Nanobody variants against TonB from Prevotella histicola

The target was the energy transducer TonB, possibly a single domain of it: MPSYRGGYTTFLHDFSTNFQYSNQIDNNIQTNIVVQYVINKKGRLVGARIFNKEDKDLSCFDKAVLEALEKVQNWTPGEYHHKKVNVIIKQTIQIDMH

The starting binder was a nanobody: QVQLVESGGGLVQAGGSLRLSCAASRRTFSLLTMAWFRQAPGKEREFVAKISNTGGTTTYGDSVKGRFTISRDNAEYLVYLQMDSLKPEDTAVYYCAAKFPIRLGRGLDGFVYWGQGTQVTVSS

Predicted structure:
Amino acid sequence: MPSYRGGYTTFLHDFSTNFQYSNQIDNNIQTNIVVQYVINKKGRLVGARIFNKEDKDLSCFDKAVLEALEKVQNWTPGEYHHKKVNVIIKQTIQIDMH
Amino acid sequence: QVQLVESGGGLVQAGGSLRLSCAASRRTFSLLTMAWFRQAPGKEREFVAKISNTGGTTTYGDSVKGRFTISRDNAEYLVYLQMDSLKPEDTAVYYCAAKFPIRLGRGLDGFVYWGQGTQVTVSS
């Protein structure tokens, strides 16, 4: 499996730094967003999308999530039998602004 | 990595007041939900209060509602806990903690940065 350099905390830091939904609504936002992306054999995150949405249905919030995700590139590639491989990741991101 | 350092603990008489401070080491502070937890000897760690990254939303544990106030100063990387009407039951080590507004999966509500704690003792 691919890993993010610096681990979970570093990923959260980098994602949050790049998350440009900066005027957060005073009402709490509590939502789960399922994203899908590829960590290719060169360790780059590519092809990020919302799993259950087509591009035409993306909200401004959805686009901010994908833009932040695409800016976090500190990955190591996955390996299978000691070879670097492309890996598809489906990940739930829980967003809780309360 | 963000470092959190609490200060302001001490000995106080019941009915008195005390203000705790928590200083953060980096401007990342302004992205974080900040919280106070406490732990008395022989008890589980207890949620006290939390404040959103902007300061617009605060939440309090039932045992401290109306007596404690959390606030933050993002320019100085500080979060405060004003404790009024203190009771002996408030005696504990108080911890500053921080989390990002996101987490991966359905896993733990991840307070990922923790201070070392400051002792508060309320005498009767």
């Amino acid at each position: 499996m691919p890993s993010y350099r610096g681990g979970y905390t570093t990923f959260l830091h980098d994602f949050s730094t790049n998350f440009q939904y900066s005027n957060q609504i005073d009402n709490n936002i509590q939502t789960n967003i399922v994203v899908q992306y590829v960590i290719n054999k060169k360790g780059r995150l590519v092809g990020a999308r919302i799993f259950n949405k087509e591009d035409k249905d993306l909200s401004c919030f959805d686009k901010a999530v994908l833009e932040a995700l695409e800016k976090v590139q500190n990955w190591t590639p996955g390996e299978y039998h000691h070879k670097k491989v492309n890996v598809i990741i489906k990940q739930t991101i829980q967003i809780d602004m309360h | 990595q963000v470092q959190l350092v609490e200060s302001g603990g001490g000995l106080v008489q019941a009915g008195g007041s005390l203000r705790l401070s928590c200083a953060a080491s980096r401007r990342t502070f302004s992205l974080l939900t900040m919280a106070w937890f406490r732990q008395a000897p022989g008890k589980e760690r207890e949620f006290v209060a939390k404040i959103s990254n902007t300061g617009g939303t605060t939440t309090y544990g039932d045992s401290v509602k109306g007596r404690f106030t959390i606030s933050r100063d993002n320019a100085e990387y500080l979060v405060y806990l004003q404790m009024d009407s203190l009771k002996p039951e408030d005696t504990a080590v108080y911890y500053c903690a921080a989390k990002f507004p996101i987490r991966l999966g359905r896993g733990l509500d991840g307070f990922v940065y923790w201070g070392q704690g400051t002792q508060v003792t309320v005498s009767s």

Both chains are numbered sequentially, without an antibody numbering scheme. The site on the target took in a helical face (Y8, T9, L12, H13, F15, S16, T17), strand residues Q91 to D96, and nearby loop residues including M97 and H98. The binder's CDR3 ran along the strand, with backbone hydrogen bonds from P101, R103 and G105 to target D96, Q94 and T92, while its F100, I102 and L104 lay against the helix. CDR1 also met the helix, and CDR2 reached target H98.

All structures were computed, and every statement about binding is a prediction drawn from the modeled interface, not a measurement. Each variant was made from the best design so far, called the baseline, and compared with it.

R103N, in CDR3, was predicted to be strongly beneficial. The arginine had lain against target Q94 and hydrogen-bonded to it. Asparagine kept only the backbone bond to Q94 and settled against target L12. Binder K50 and K99 gained salt bridges to target D96, while G105 lost its backbone bond to T92. The shorter side chain may have let the loop reseat in a way that favored those charge pairs. R103N entered the baseline.

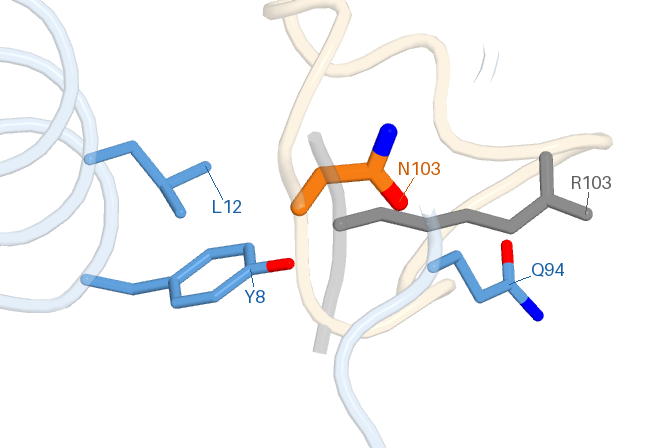
R103N near target Y8, L12 and Q94, with the old side chain gray, the new one orange and target residues blue. These views use one predicted model apiece and draw its polar contacts as dashes; the description keeps to bonds found in a majority of the models.

L31I, in CDR1, was predicted to be neutral. Leucine had only grazed target H13, S16 and T17, and isoleucine grazed S16 and T17. CDR3 traded some contacts, with binder I102 gaining a backbone hydrogen bond to target S16 but leaving I95. So light a contact probably had little use for either shape. The baseline stayed as it was.

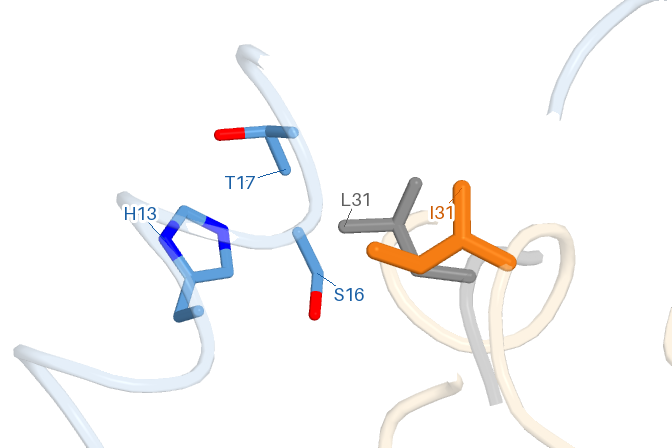
L31I with target H13, S16 and T17.

With G105R, in CDR3, predicted affinity was much lower. Glycine had made faint contact with target Y8 and Q94, and arginine rested against Y8. However, binder I102 moved from target F19 and I95 toward L12 and I93, and K99 no longer lay against D96. Fitting a long side chain where there had been none seems to have displaced the loop.

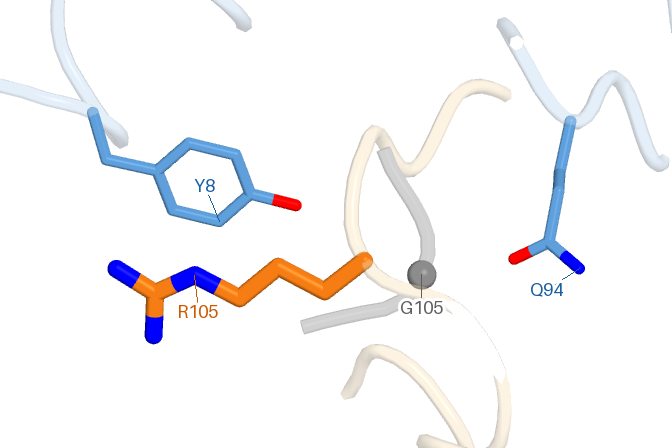
G105R with target Y8 and Q94.

N103Q gave a much poorer predicted binder. Glutamine kept the backbone bond to target Q94 but exchanged the L12 contact for a hydrogen bond to Y8. Binder G105 regained its bond to target T92, while K99 lost its close fit against D96. One extra methylene apparently drew the loop partway back toward its starting arrangement.

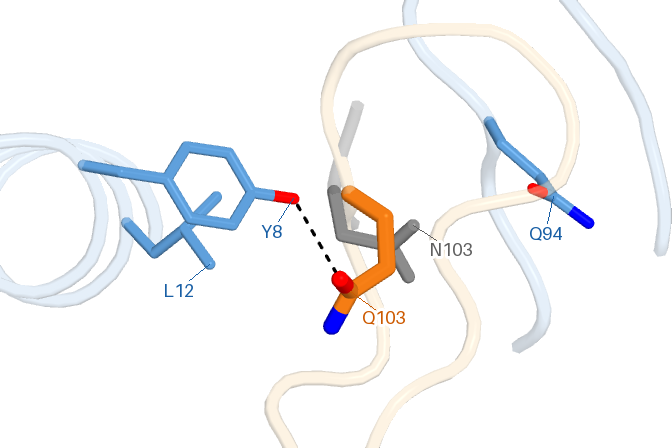
N103Q with target Y8, L12 and Q94.

N103D was expected to reduce affinity sharply. Like glutamine, aspartate kept the Q94 backbone bond, left target L12 and hydrogen-bonded to Y8, and again binder K99 eased away from target D96. Aspartate is nearly the size of asparagine, so length alone could not explain the preference. The neutral amide, which can both donate and accept hydrogen bonds, probably mattered too.

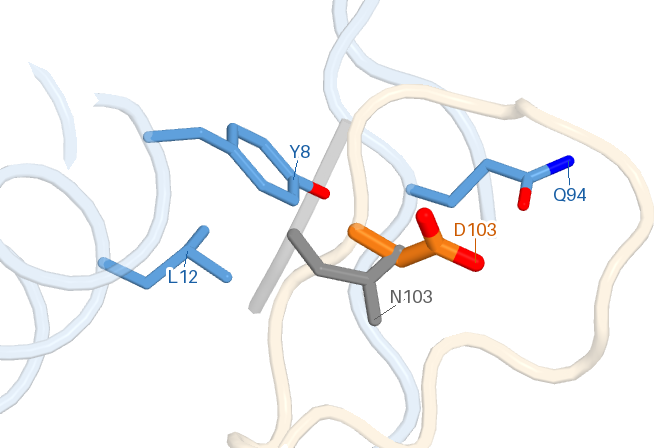
N103D with target Y8, L12 and Q94.

The CDR3 swap K99Y was predicted to bind far worse. Lysine had lain against target D96 and formed a salt bridge with it. Tyrosine still touched D96 but offered only a hydrogen bond, and binder R106 and V112 lost contact with target Y8 and T9. A neutral hydroxyl appeared to be a poor substitute for a positive charge beside this carboxylate.

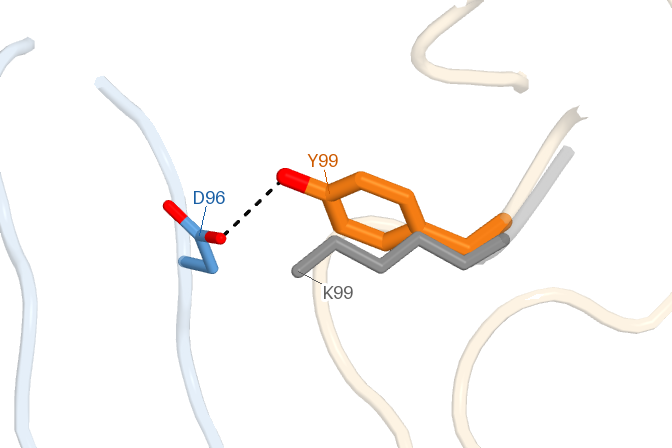
K99Y with target D96.

T57W, in CDR2, was expected to enhance affinity. Threonine had touched target H98 and made a backbone hydrogen bond to D26. Tryptophan gave up that bond and lay against both N28 and H98, while binder L104 regained contact with target F11. The broad ring probably covered this loop surface better than a small side chain could. T57W joined R103N in the baseline.

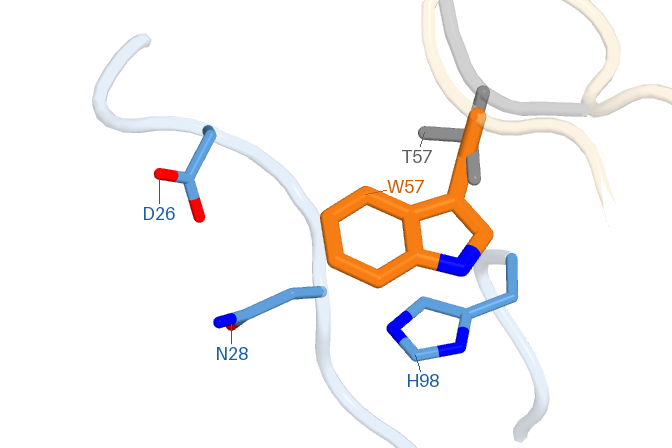
T57W with target D26, N28 and H98.

N103T was predicted to be deleterious. Threonine kept the backbone bond to target Q94 and added another hydrogen bond to that residue, but the L12 contact went, as did that of binder V112 with target Y8. Branching close to the backbone may have suited the loop less well, and the added bond did not make up the difference.

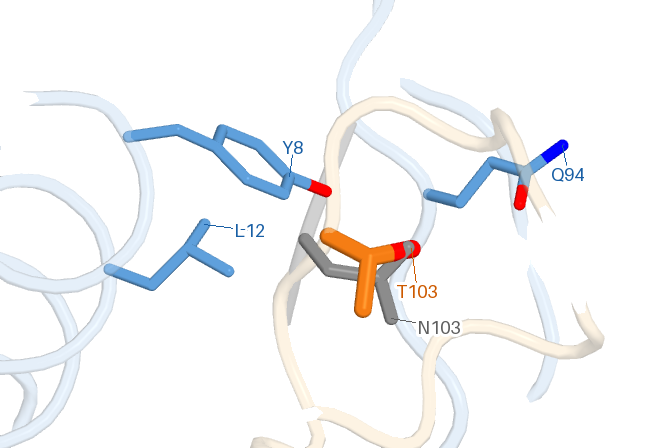
N103T with target Y8, L12 and Q94.

Predicted affinity was lower for F100L, in CDR3. Leucine touched the same target residues as phenylalanine had: L12, H13 and S16. Binder P101 and I102 moved onto target S16, but P101 left M97 and K50 lost its salt bridge to D96. The smaller side chain may have let the loop lean toward the helix at the expense of the strand's end.

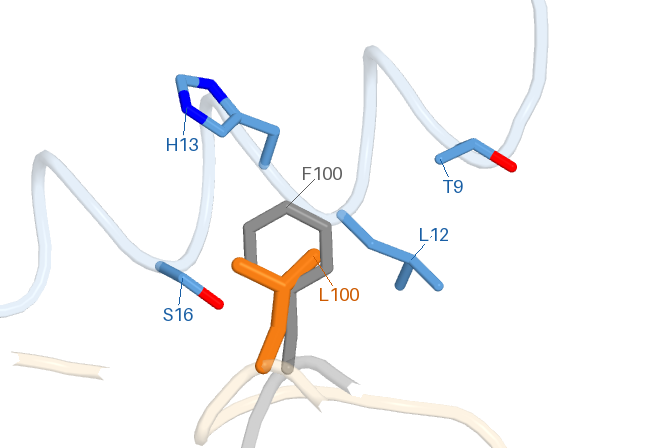
F100L with target T9, L12, H13 and S16.

L104K, also in CDR3, was predicted to be severely deleterious. Leucine had nestled among target Y8, F11, Q91 and I93, with a backbone hydrogen bond to Y8. The lysine variant could not be placed on the target reliably, so its contacts were unknown. Burying a charge in this largely nonpolar patch between helix and strand was the likely difficulty.

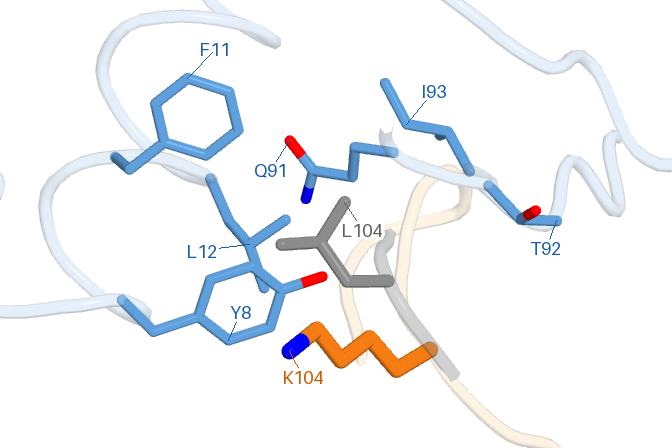
L104K with target Y8, F11, L12, Q91, T92 and I93.

Y113M, toward the end of CDR3, made a poorer predicted binder. Tyrosine had rested against target T9, whereas methionine found no lasting contact. Binder L31 and T33 picked up target T17 and H98, but the K50 salt bridge to D96 was lost. The rigid ring may have helped brace the binder against the start of the helix.

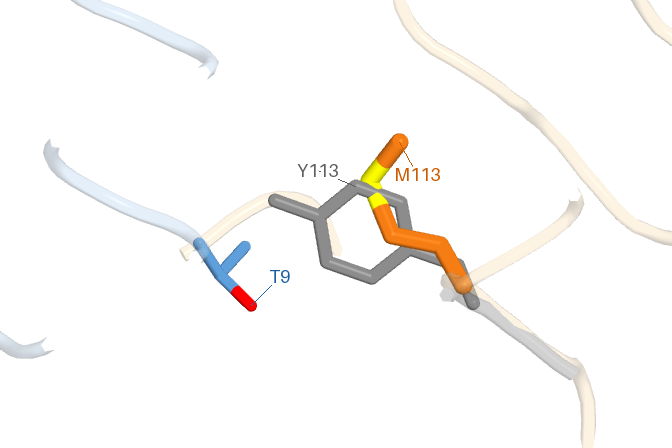
Y113M with target T9.

F100Q was expected to reduce affinity greatly. The phenylalanine ring had covered target L12, H13 and S16, and with glutamine no trustworthy arrangement of the complex emerged. Taken with the milder predicted loss for leucine, this suggested that the helix face needed a nonpolar partner, preferably a large aromatic one.

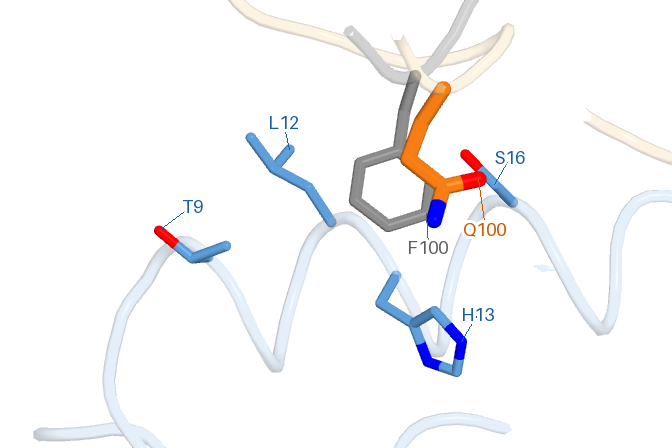
F100Q with target T9, L12, H13 and S16.

P101I, in CDR3, was predicted to bind better. Isoleucine kept proline's backbone bond to target D96 and its contact with M97. Elsewhere, binder L31 closed onto target S16 and T17, and T33 gained a hydrogen bond to the D96 backbone. Binder N103 left target L12, so that contact was evidently dispensable, and I102 and L104 lost their contact with I95 and bond to Y8, respectively. Removing the proline ring may have freed the loop enough to bring CDR1 closer. P101I was carried forward with R103N and T57W.

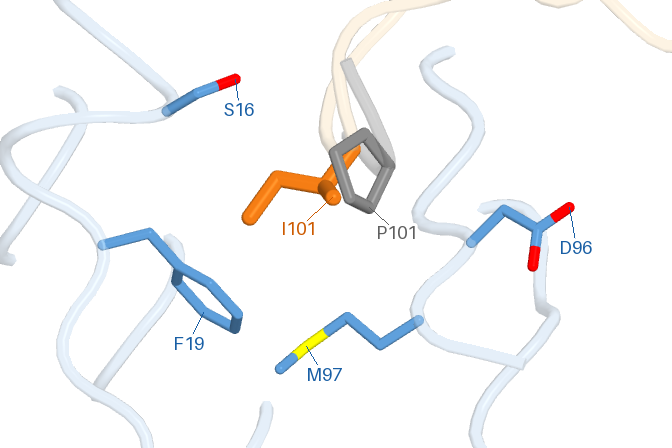
P101I with target S16, F19, D96 and M97.

On this baseline, L31I left predicted affinity essentially unchanged. Leucine now lay firmly against target S16 and T17, and isoleucine shifted to H13 and S16. Either shape seemed to serve on this polar stretch of helix, and leucine was kept.

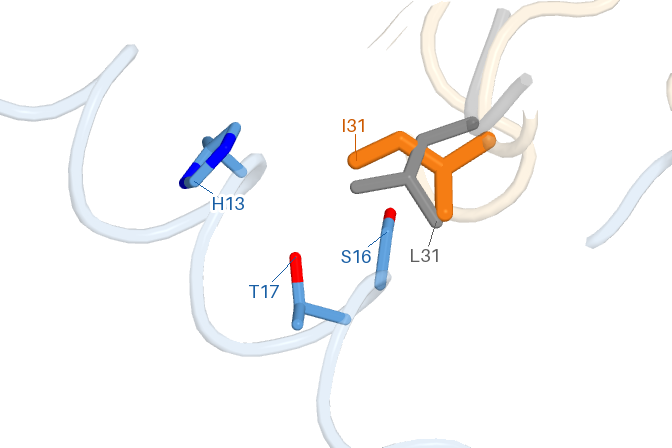
L31I with target H13, S16 and T17.

N53P, in CDR2, was expected to reduce affinity. Asparagine had only brushed target M97, and proline made no steady contact. The losses lay elsewhere: binder T33 and K50 gave up hydrogen bonds to the backbone of target D96 and H98, and L31 left S16. Proline restricts the backbone and lacks an amide hydrogen, so it may have distorted CDR2 and moved its neighbors.

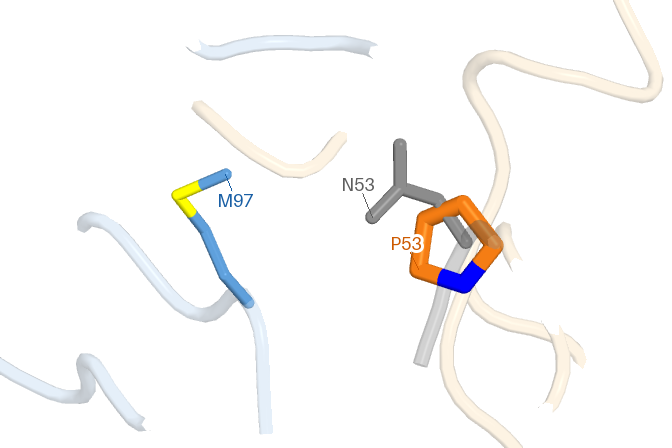
N53P with target M97.

G110Y, in CDR3, was a far poorer predicted binder. Glycine had just reached target Q94, and tyrosine found no stable partner. The adjacent binder D109 lost its hydrogen bonds to target Q30 and Q94, although it also escaped the like charge of D96. The loop probably needed glycine's small size or backbone freedom here.

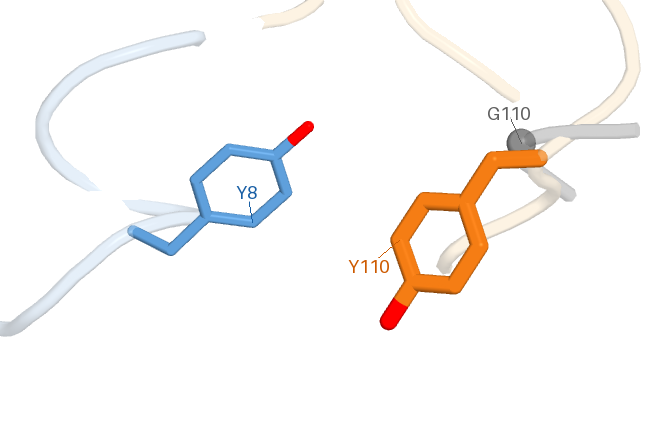
G110Y with target Y8, the old binder laid onto the new pose.

N103T, tried with I101 in place, was predicted to bind much worse. In this baseline, asparagine lay against target Q94 and hydrogen-bonded to it in addition to their backbone pairing. Threonine kept the bonds but lost the close fit. Binder L31, I101 and D109 also lost contact with target S16, M97 and Q30, respectively, suggesting that position 103 influenced the seating of the whole interface.

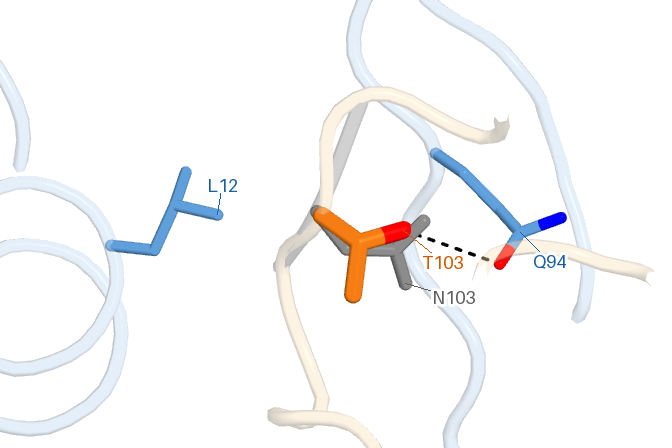
N103T with target L12 and Q94.

W57F, in CDR2, was predicted to be neutral. Phenylalanine kept tryptophan's contacts with target N28 and H98 and added N27. A single aromatic ring seemed enough to cover this surface, and tryptophan stayed in the baseline.

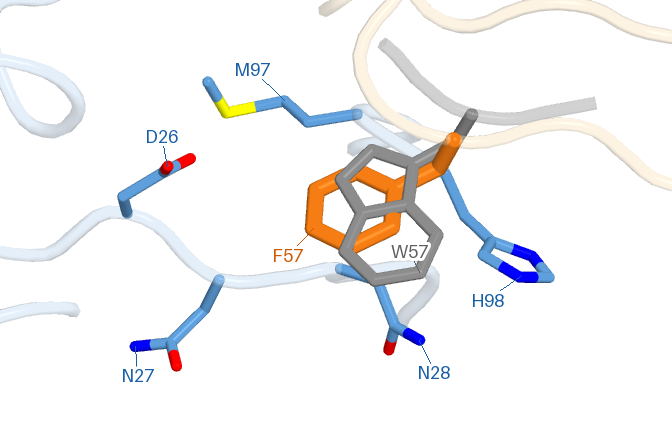
W57F with target D26, N27, N28, M97 and H98.

The best design carried T57W, P101I and R103N. It was a far better predicted binder than the start, and its interface was modeled with confidence: QVQLVESGGGLVQAGGSLRLSCAASRRTFSLLTMAWFRQAPGKEREFVAKISNTGGWTTYGDSVKGRFTISRDNAEYLVYLQMDSLKPEDTAVYYCAAKFIINLGRGLDGFVYWGQGTQVTVSS

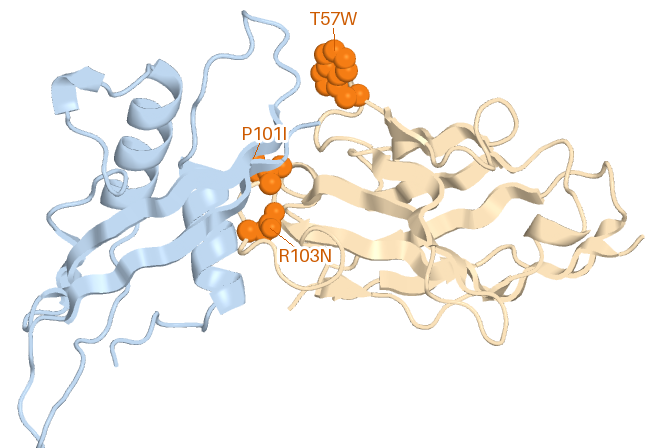
The whole final complex, with the target pale blue, the binder pale orange and the side chains changed from the start as orange spheres.

For this target, the predictions favored a CDR3 that paired its backbone with the strand at Q94 and D96 while presenting nonpolar side chains to the helix. Binder position 100 did best with an aromatic ring over target L12 and H13, and 104 with leucine by Y8, L12 and Q91. I102 lay among target F15, F19 and I93 but was never varied. At 101, isoleucine was favored over proline beside target M97. At 103, asparagine outperformed arginine, glutamine, aspartate and threonine, though no single contact accounted for this.

Around that core, the predictions favored a positive charge at binder 99, which joined K50 in pairing with target D96, along with an aromatic side chain at 57 against N28 and H98, and tyrosine at 113 by T9. Position 31 accepted leucine or isoleucine. They argued against a polar side chain at 100, a charge at 104, loss of the charge at 99, proline at 53, and bulky replacements for the glycines at 105 and 110. Those glycines and N53 hardly touched the target, yet appeared to matter for holding the contacting residues in place.